# Side-chain changes in a minibinder against the SCAF4 CID domain

Target, the CID domain of human SR-related and CTD-associated factor 4 (SCAF4): MDAVNAFNQELFSLMDMKPPISRAKMILITKAAIKAIKLYKHVVQIVEKFIKKCKPEYKVPGLYVIDSIVRQSRHQFGTDKDVFGPRFSKNITATFQYLYLCPSEDKSKIVRVLNLWQKNGVFKIEIIQPLLDMAAGTS

Starting minibinder, 69 residues: MLLTVEDWEKVKALLREAQAASGVEGEAQRFLNKKLKEALKAYAENPTPETAKKVLDNIEHIESWGYYE

Predicted starting complex, target first:
Amino acid sequence: MDAVNAFNQELFSLMDMKPPISRAKMILITKAAIKAIKLYKHVVQIVEKFIKKCKPEYKVPGLYVIDSIVRQSRHQFGTDKDVFGPRFSKNITATFQYLYLCPSEDKSKIVRVLNLWQKNGVFKIEIIQPLLDMAAGTS
Amino acid sequence: MLLTVEDWEKVKALLREAQAASGVEGEAQRFLNKKLKEALKAYAENPTPETAKKVLDNIEHIESWGYYE
Repeated sequence: MDAVNAFNQELFSLMDMKPPISRAKMILITKAAIKAIKLYKHVVQIVEKFIKKCKPEYKVPGLYVIDSIVRQSRHQFGTDKDVFGPRFSKNITATFQYLYLCPSEDKSKIVRVLNLWQKNGVFKIEIIQPLLDMAAGTS
Repeated sequence: MLLTVEDWEKVKALLREAQAASGVEGEAQRFLNKKLKEALKAYAENPTPETAKKVLDNIEHIESWGYYE
């Protein structure tokens, strides 16, 4: 529980910073998530809450947090042992509905991450394609 | 394939950068380099294409963090 509280504090401190968020900050948020892996369901829930509640300028940083956690977990534990990717996918459609409340100029950054996820097999096309289609409907 | 001179130059640059960094920057870089250091130890103990590939995979992973910029 202490590790989950530390993650929550690290993540929500993003709102005291102006985007773009520094590389070091992204790494330390990810470190805190990995440290809390025994409670990965709480970690994912906290990220989903952040994305739901944050101002538009933090939507892309929130997506980058998802991406960095999943990519670090896949690298560190193996793609078949990563618990974060599968857990994020449970509510991914709702999460992307909030992510697309980003500024219109940030929409392409969301699409770029989805294309990288497809290319690298992070999520199946059946999950990715509806999220890409959503971008066309949010103008 | 074993590590090339170019691969070693990348490793040295990453490790020097982390050693020189202080505060939160140093903490962040040491976190990212942890698996690289493990892979380097495994390679030094048993230099094979497989252990070399793990070193190269770690270099690529660390460099991929620049994609958020």

The site was largely helical. One stretch of the target presented A24, M26, I27 and L28 between the basic residues R23 and K31. A more polar stretch ran from Y64 through D67, S68, R71 and Q72 to H75 and Q76, with R112, V113 and L116 nearby.

The starting binder met this surface with its second and third helices. In helix 2, V24, A28, F31 and L32 covered the area around target I27 and L28, and E27 formed a salt bridge with target K31. In helix 3, W65 lay across both stretches, while N58, H61, S64 and Y68 hydrogen-bonded to the polar one. All structures and binding outcomes below were computed rather than measured.

## 1. D57L

D57L was classified as neutral for predicted affinity. Binder D57, in helix 3, only grazed target H75, and leucine did the same. The choice between a charged and a nonpolar side chain seemed to matter little at this edge, and the starting design was retained.

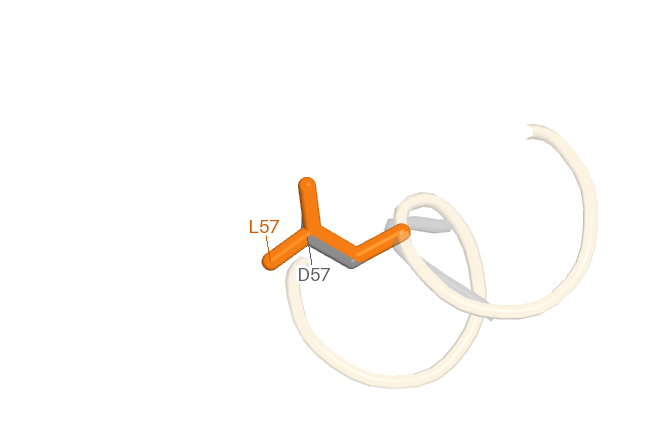
D57L, with the old side chain in gray and the new one in orange; target residues, blue in the close-ups, are too distant to be drawn here. Each close-up shows one of several predicted models, with close polar atoms joined by dashes; the description keeps to bonds found in a majority of the models.

## 2. V24Y

The V24Y design appeared, in prediction, to bind about as strongly as the starting design. Binder V24, in helix 2, rested on target L28, and the larger tyrosine also reached target A24. Elsewhere, binder K35 met target Q76, and binder Y67 hydrogen-bonded to the backbone of target V113. The added contacts brought no evident benefit, and the change was dropped.

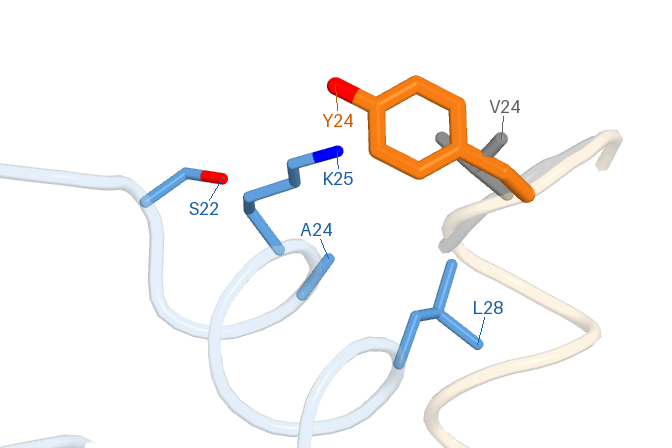
V24Y beside target S22, A24, K25 and L28.

## 3. W65T/Y68L

W65T/Y68L was predicted to bind slightly more loosely than the starting design. In helix 3, binder W65 had spanned target R23, M26, I27, T30 and S68, whereas threonine touched I27 and made a backbone hydrogen bond to R23. Binder Y68 had hydrogen-bonded to target D67, R71 and the backbone of S68. Leucine gave up those bonds, lying against target Y64, D67 and V113 and bonding through its backbone to Y64 and R112.

Binder S64 also lost its bond to target R71. New contacts from binder K35, H61 and E69 may have softened the loss of the aromatic side chains. The cost could not be assigned to either change, and neither was kept.

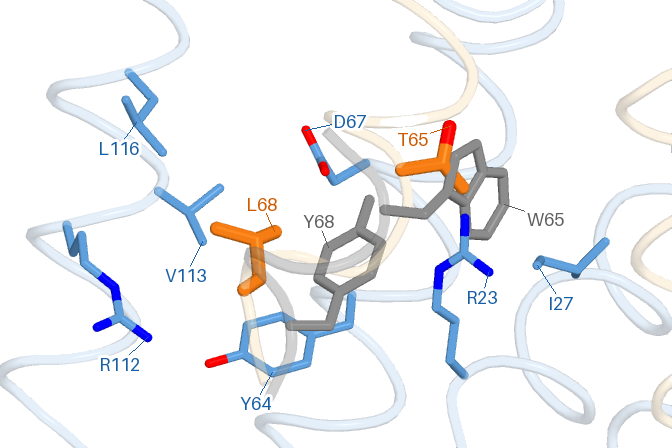
W65T/Y68L with target R23, I27, Y64, D67, R112, V113 and L116.

## 4. K35T

Evaluated against the target, K35T gave a gain in predicted affinity over the starting design. Binder K35, in helix 2, had only skimmed target H75 and Q76, whereas threonine hydrogen-bonded to H75. A short hydroxyl-bearing side chain may suit this polar spot better than a long, flexible cation. This became the best design so far, and T35 was carried forward.

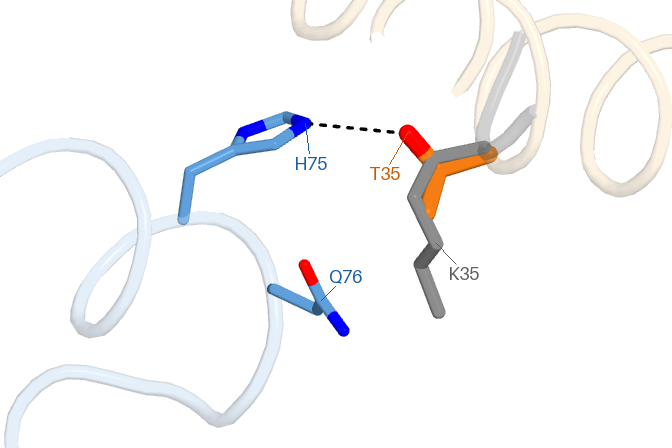
K35T next to target H75 and Q76.

## 5. F31Y/E69Q

F31Y/E69Q left the modelled hold on the target slightly tighter than that of the K35T design. Binder F31, in helix 2, had contacted target I27, K31 and Q72. Tyrosine kept the K31 contact and, with its added hydroxyl, hydrogen-bonded to target Q76. At the binder's C-terminus, E69 had been marginally in touch with target R23, while glutamine lay against R23 and bonded to the backbone of target I21.

Binder Y67 also gained contact with target Y64. Either change could have supplied the small benefit, and both joined T35 in the best design so far.

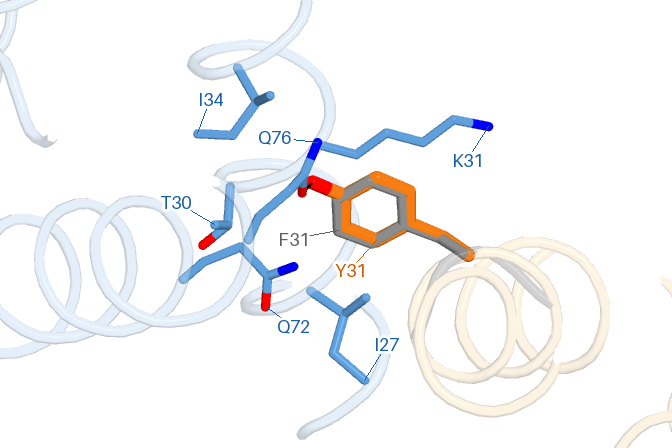
F31Y among target I27, T30, K31, I34, Q72 and Q76.

## 6. A28W/H61N

A28W/H61N was annotated as lowering predicted affinity far below that of the best design so far. The binder could no longer be placed reliably, so its new contacts could not be interpreted. Binder A28, in helix 2, had fitted against target A24, I27 and L28, and tryptophan plausibly lacked room there. However, binder H61 in helix 3, which had engaged target Q72 and H75, was replaced at the same time. Both changes were discarded.

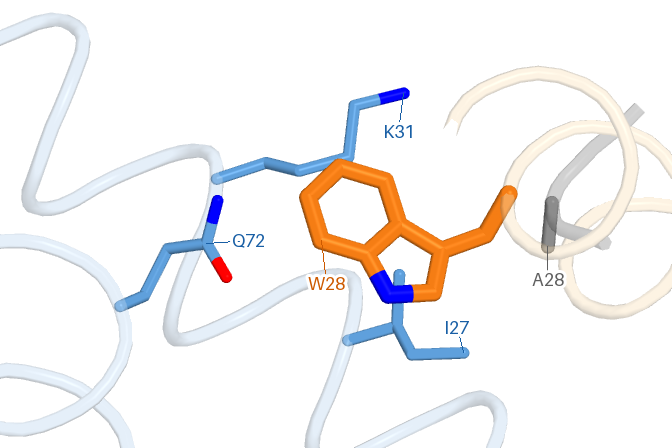
A28W with target I27, K31 and Q72, the old binder superimposed on the new pose.

## 7. G66Y

G66Y was classified as reducing predicted affinity relative to the best design so far. Binder G66, in helix 3, had scarcely reached target R23. Tyrosine lay against it, and binder W65 and Y68 gained contacts with target R23 and L116, respectively.

In exchange, binder L32 left target I27, binder Y67 left target Y64, and the backbone of binder I62 lost its bond to target R23. The added bulk probably shifted the binder on the site, and glycine was retained.

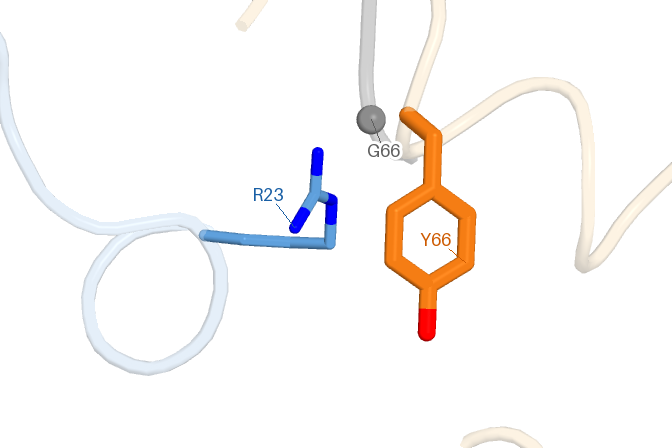
G66Y beside target R23.

## 8. N58S/Q69E

The predictions suggested that N58S/Q69E bound less strongly than the best design so far. Binder N58, in helix 3, had hydrogen-bonded to target H75, which the shorter serine hardly reached. Restoring glutamate at binder position 69 replaced the interactions with target I21 and R23 by a contact with P20.

Binder Y31 lost its bond to target Q76, binder Y67 moved from target Y64 and V113 toward D67 and R71, and binder T35 settled against target H75. The lost hydrogen bonds may explain the decline, but neither change was isolated, and neither was kept.

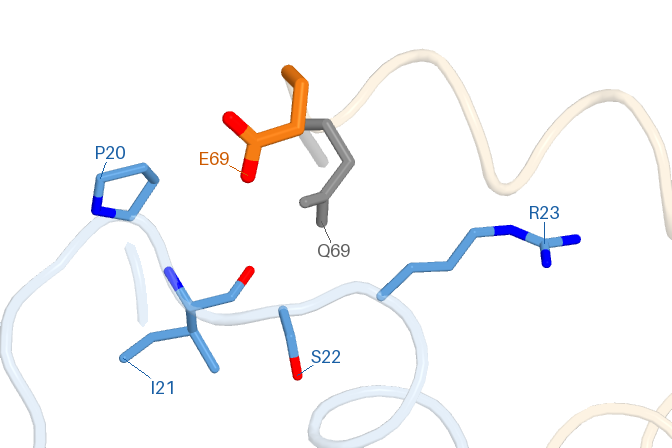
Q69E near target P20, I21, S22 and R23.

## 9. H61N/S64Q

H61N/S64Q was computed to bind on a par with the best design so far. In helix 3, binder N61 preserved the histidine's bond to target Q72 and its contact with H75, and added a bond to R71. Binder Q64 bonded to target R71 as serine had, and also lay along it.

Both positions thus seemed to accept other polar side chains, although the pair was not adopted. The tolerance of N61 here pointed to A28W as the likelier cause of the large loss in design 6.

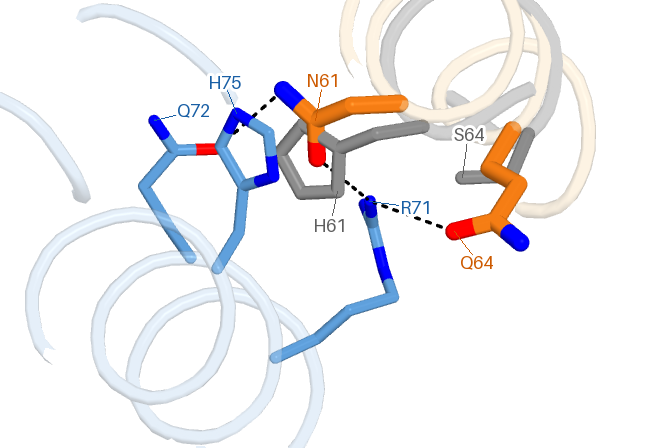
H61N/S64Q facing target R71, Q72 and H75.

## 10. L32Y

Assessed against the target, L32Y showed a large loss in predicted affinity from the best design so far. Leucine and tyrosine both contacted target I27 from helix 2, but helix 3 lost hydrogen bonds: those from binder S64 and Y68 to target R71, and that from the backbone of binder I62 to target R23. The larger ring may have prevented the two helices from seating together. Leucine was retained.

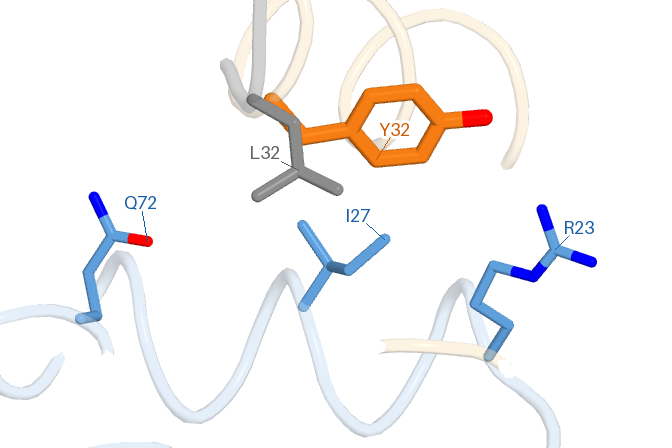
L32Y with target R23, I27 and Q72.

## 11. Y31W/H61F

Y31W/H61F left the predicted hold about as it was in the best design so far. Binder W31 spread over target I27, T30, K31, I34 and Q72, but lacked the tyrosine's bond to Q76. Binder F61 lay against target R71, Q72 and H75 without the histidine's bond to Q72. Binder V24, I62 and Y67 also lost contacts, although Y67 gained a backbone bond to target R112. Broader packing may have balanced these losses, and the changes were not kept.

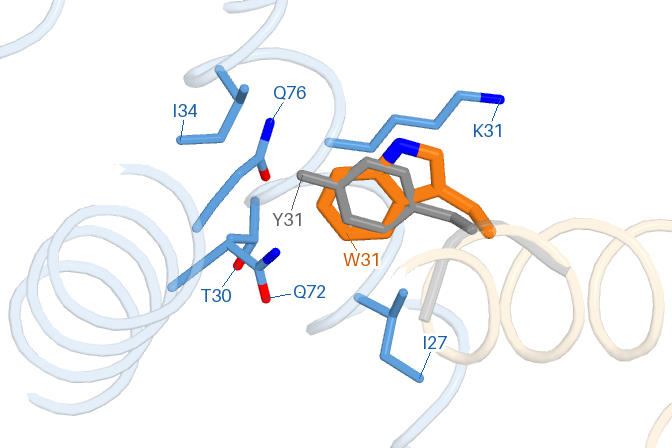
Y31W among target I27, T30, K31, I34, Q72 and Q76.

## 12. E25I

E25I was annotated as lowering predicted affinity compared with the best design so far. Both side chains, in binder helix 2, only brushed target A24. Farther away, binder Y31 lost its bond to target Q76, and binder Y67 exchanged contacts with target Y64 and V113 for a backbone bond to R112. The local contacts did not explain the result, and glutamate was retained.

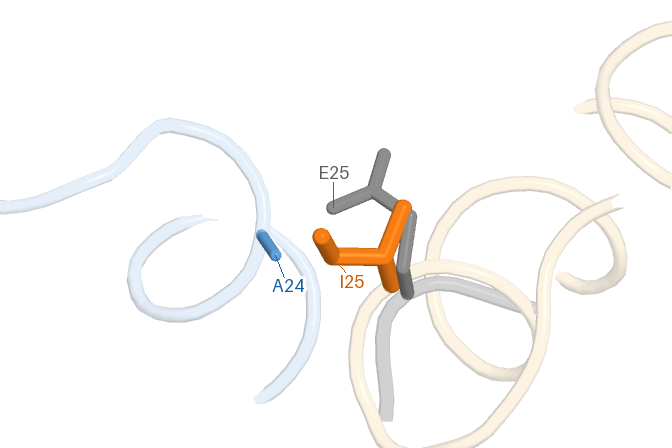
E25I near target A24.

## 13. Y67F

Y67F was classified as enhancing predicted affinity over the best design so far. From binder helix 3, both rings contacted target Y64, R112, V113 and L116, so the contacts alone did not account for the gain. This patch is largely nonpolar, and removing the hydroxyl may have avoided the cost of burying a polar group without a good partner. F67 was carried forward in the new best design so far.

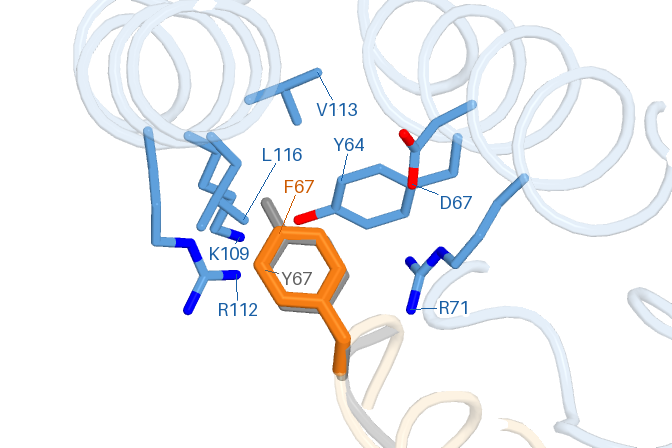
Y67F with target Y64, D67, R71, K109, R112, V113 and L116.

## 14. Q29L

The Q29L design appeared, as modelled, to bind about as strongly as the Y67F design. Glutamine and leucine at this helix 2 position both made only glancing contact with target R23. Binder E17 gained a salt bridge to target R23, and binder Y31 and Y68 reached target I27 and M26, respectively. These additions made no clear difference, and the change was not adopted.

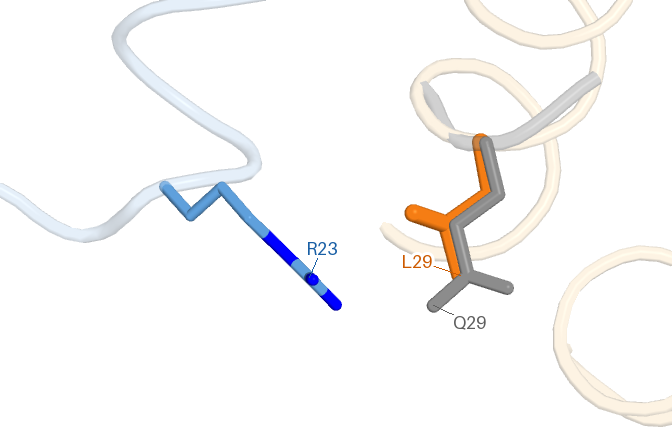
Q29L beside target R23.

## The final design and the target's preferences

The best design overall was design 13, carrying F31Y/K35T/Y67F/E69Q: MLLTVEDWEKVKALLREAQAASGVEGEAQRYLNKTLKEALKAYAENPTPETAKKVLDNIEHIESWGFYQ

It was predicted to bind far better than the starting design, and its interface was modelled with confidence. The hydrogen bonds from binder T35 to target H75 and from binder Y31 to target Q76 were not evident in the final model, so they remained tentative explanations for the earlier gains.

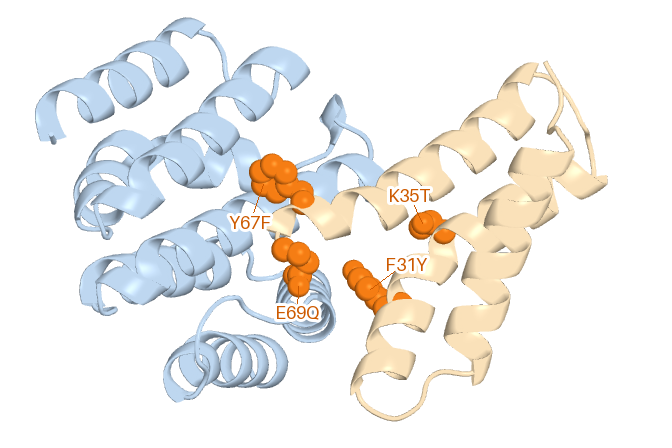
The final complex, with the target in pale blue, the binder in pale orange and the side chains that differ from the start as orange spheres.

On binder helix 2, the predictions favored compact nonpolar residues, A28 and L32, against target I27, with binder V24 on target L28 and binder E27 paired with target K31. Binder position 31 accepted several aromatic side chains, and position 35 favored threonine over lysine.

On binder helix 3, they favored phenylalanine at position 67 against target Y64, R112, V113 and L116, and slightly preferred the aromatic pair W65 and Y68 to smaller replacements. Polar binder residues at 58, 61 and 64 met target H75, Q72 and R71, with some latitude at 61 and 64. Glutamine at binder position 69 reached the backbone of target I21, although its effect was never isolated.

The predictions argued against large aromatic residues at binder positions 32 and 66, and probably 28, as well as against isoleucine at 25 and the N58S/Q69E pair. Extra contacts alone often brought no predicted benefit, and added bulk fared worst where it appeared to displace the existing interface.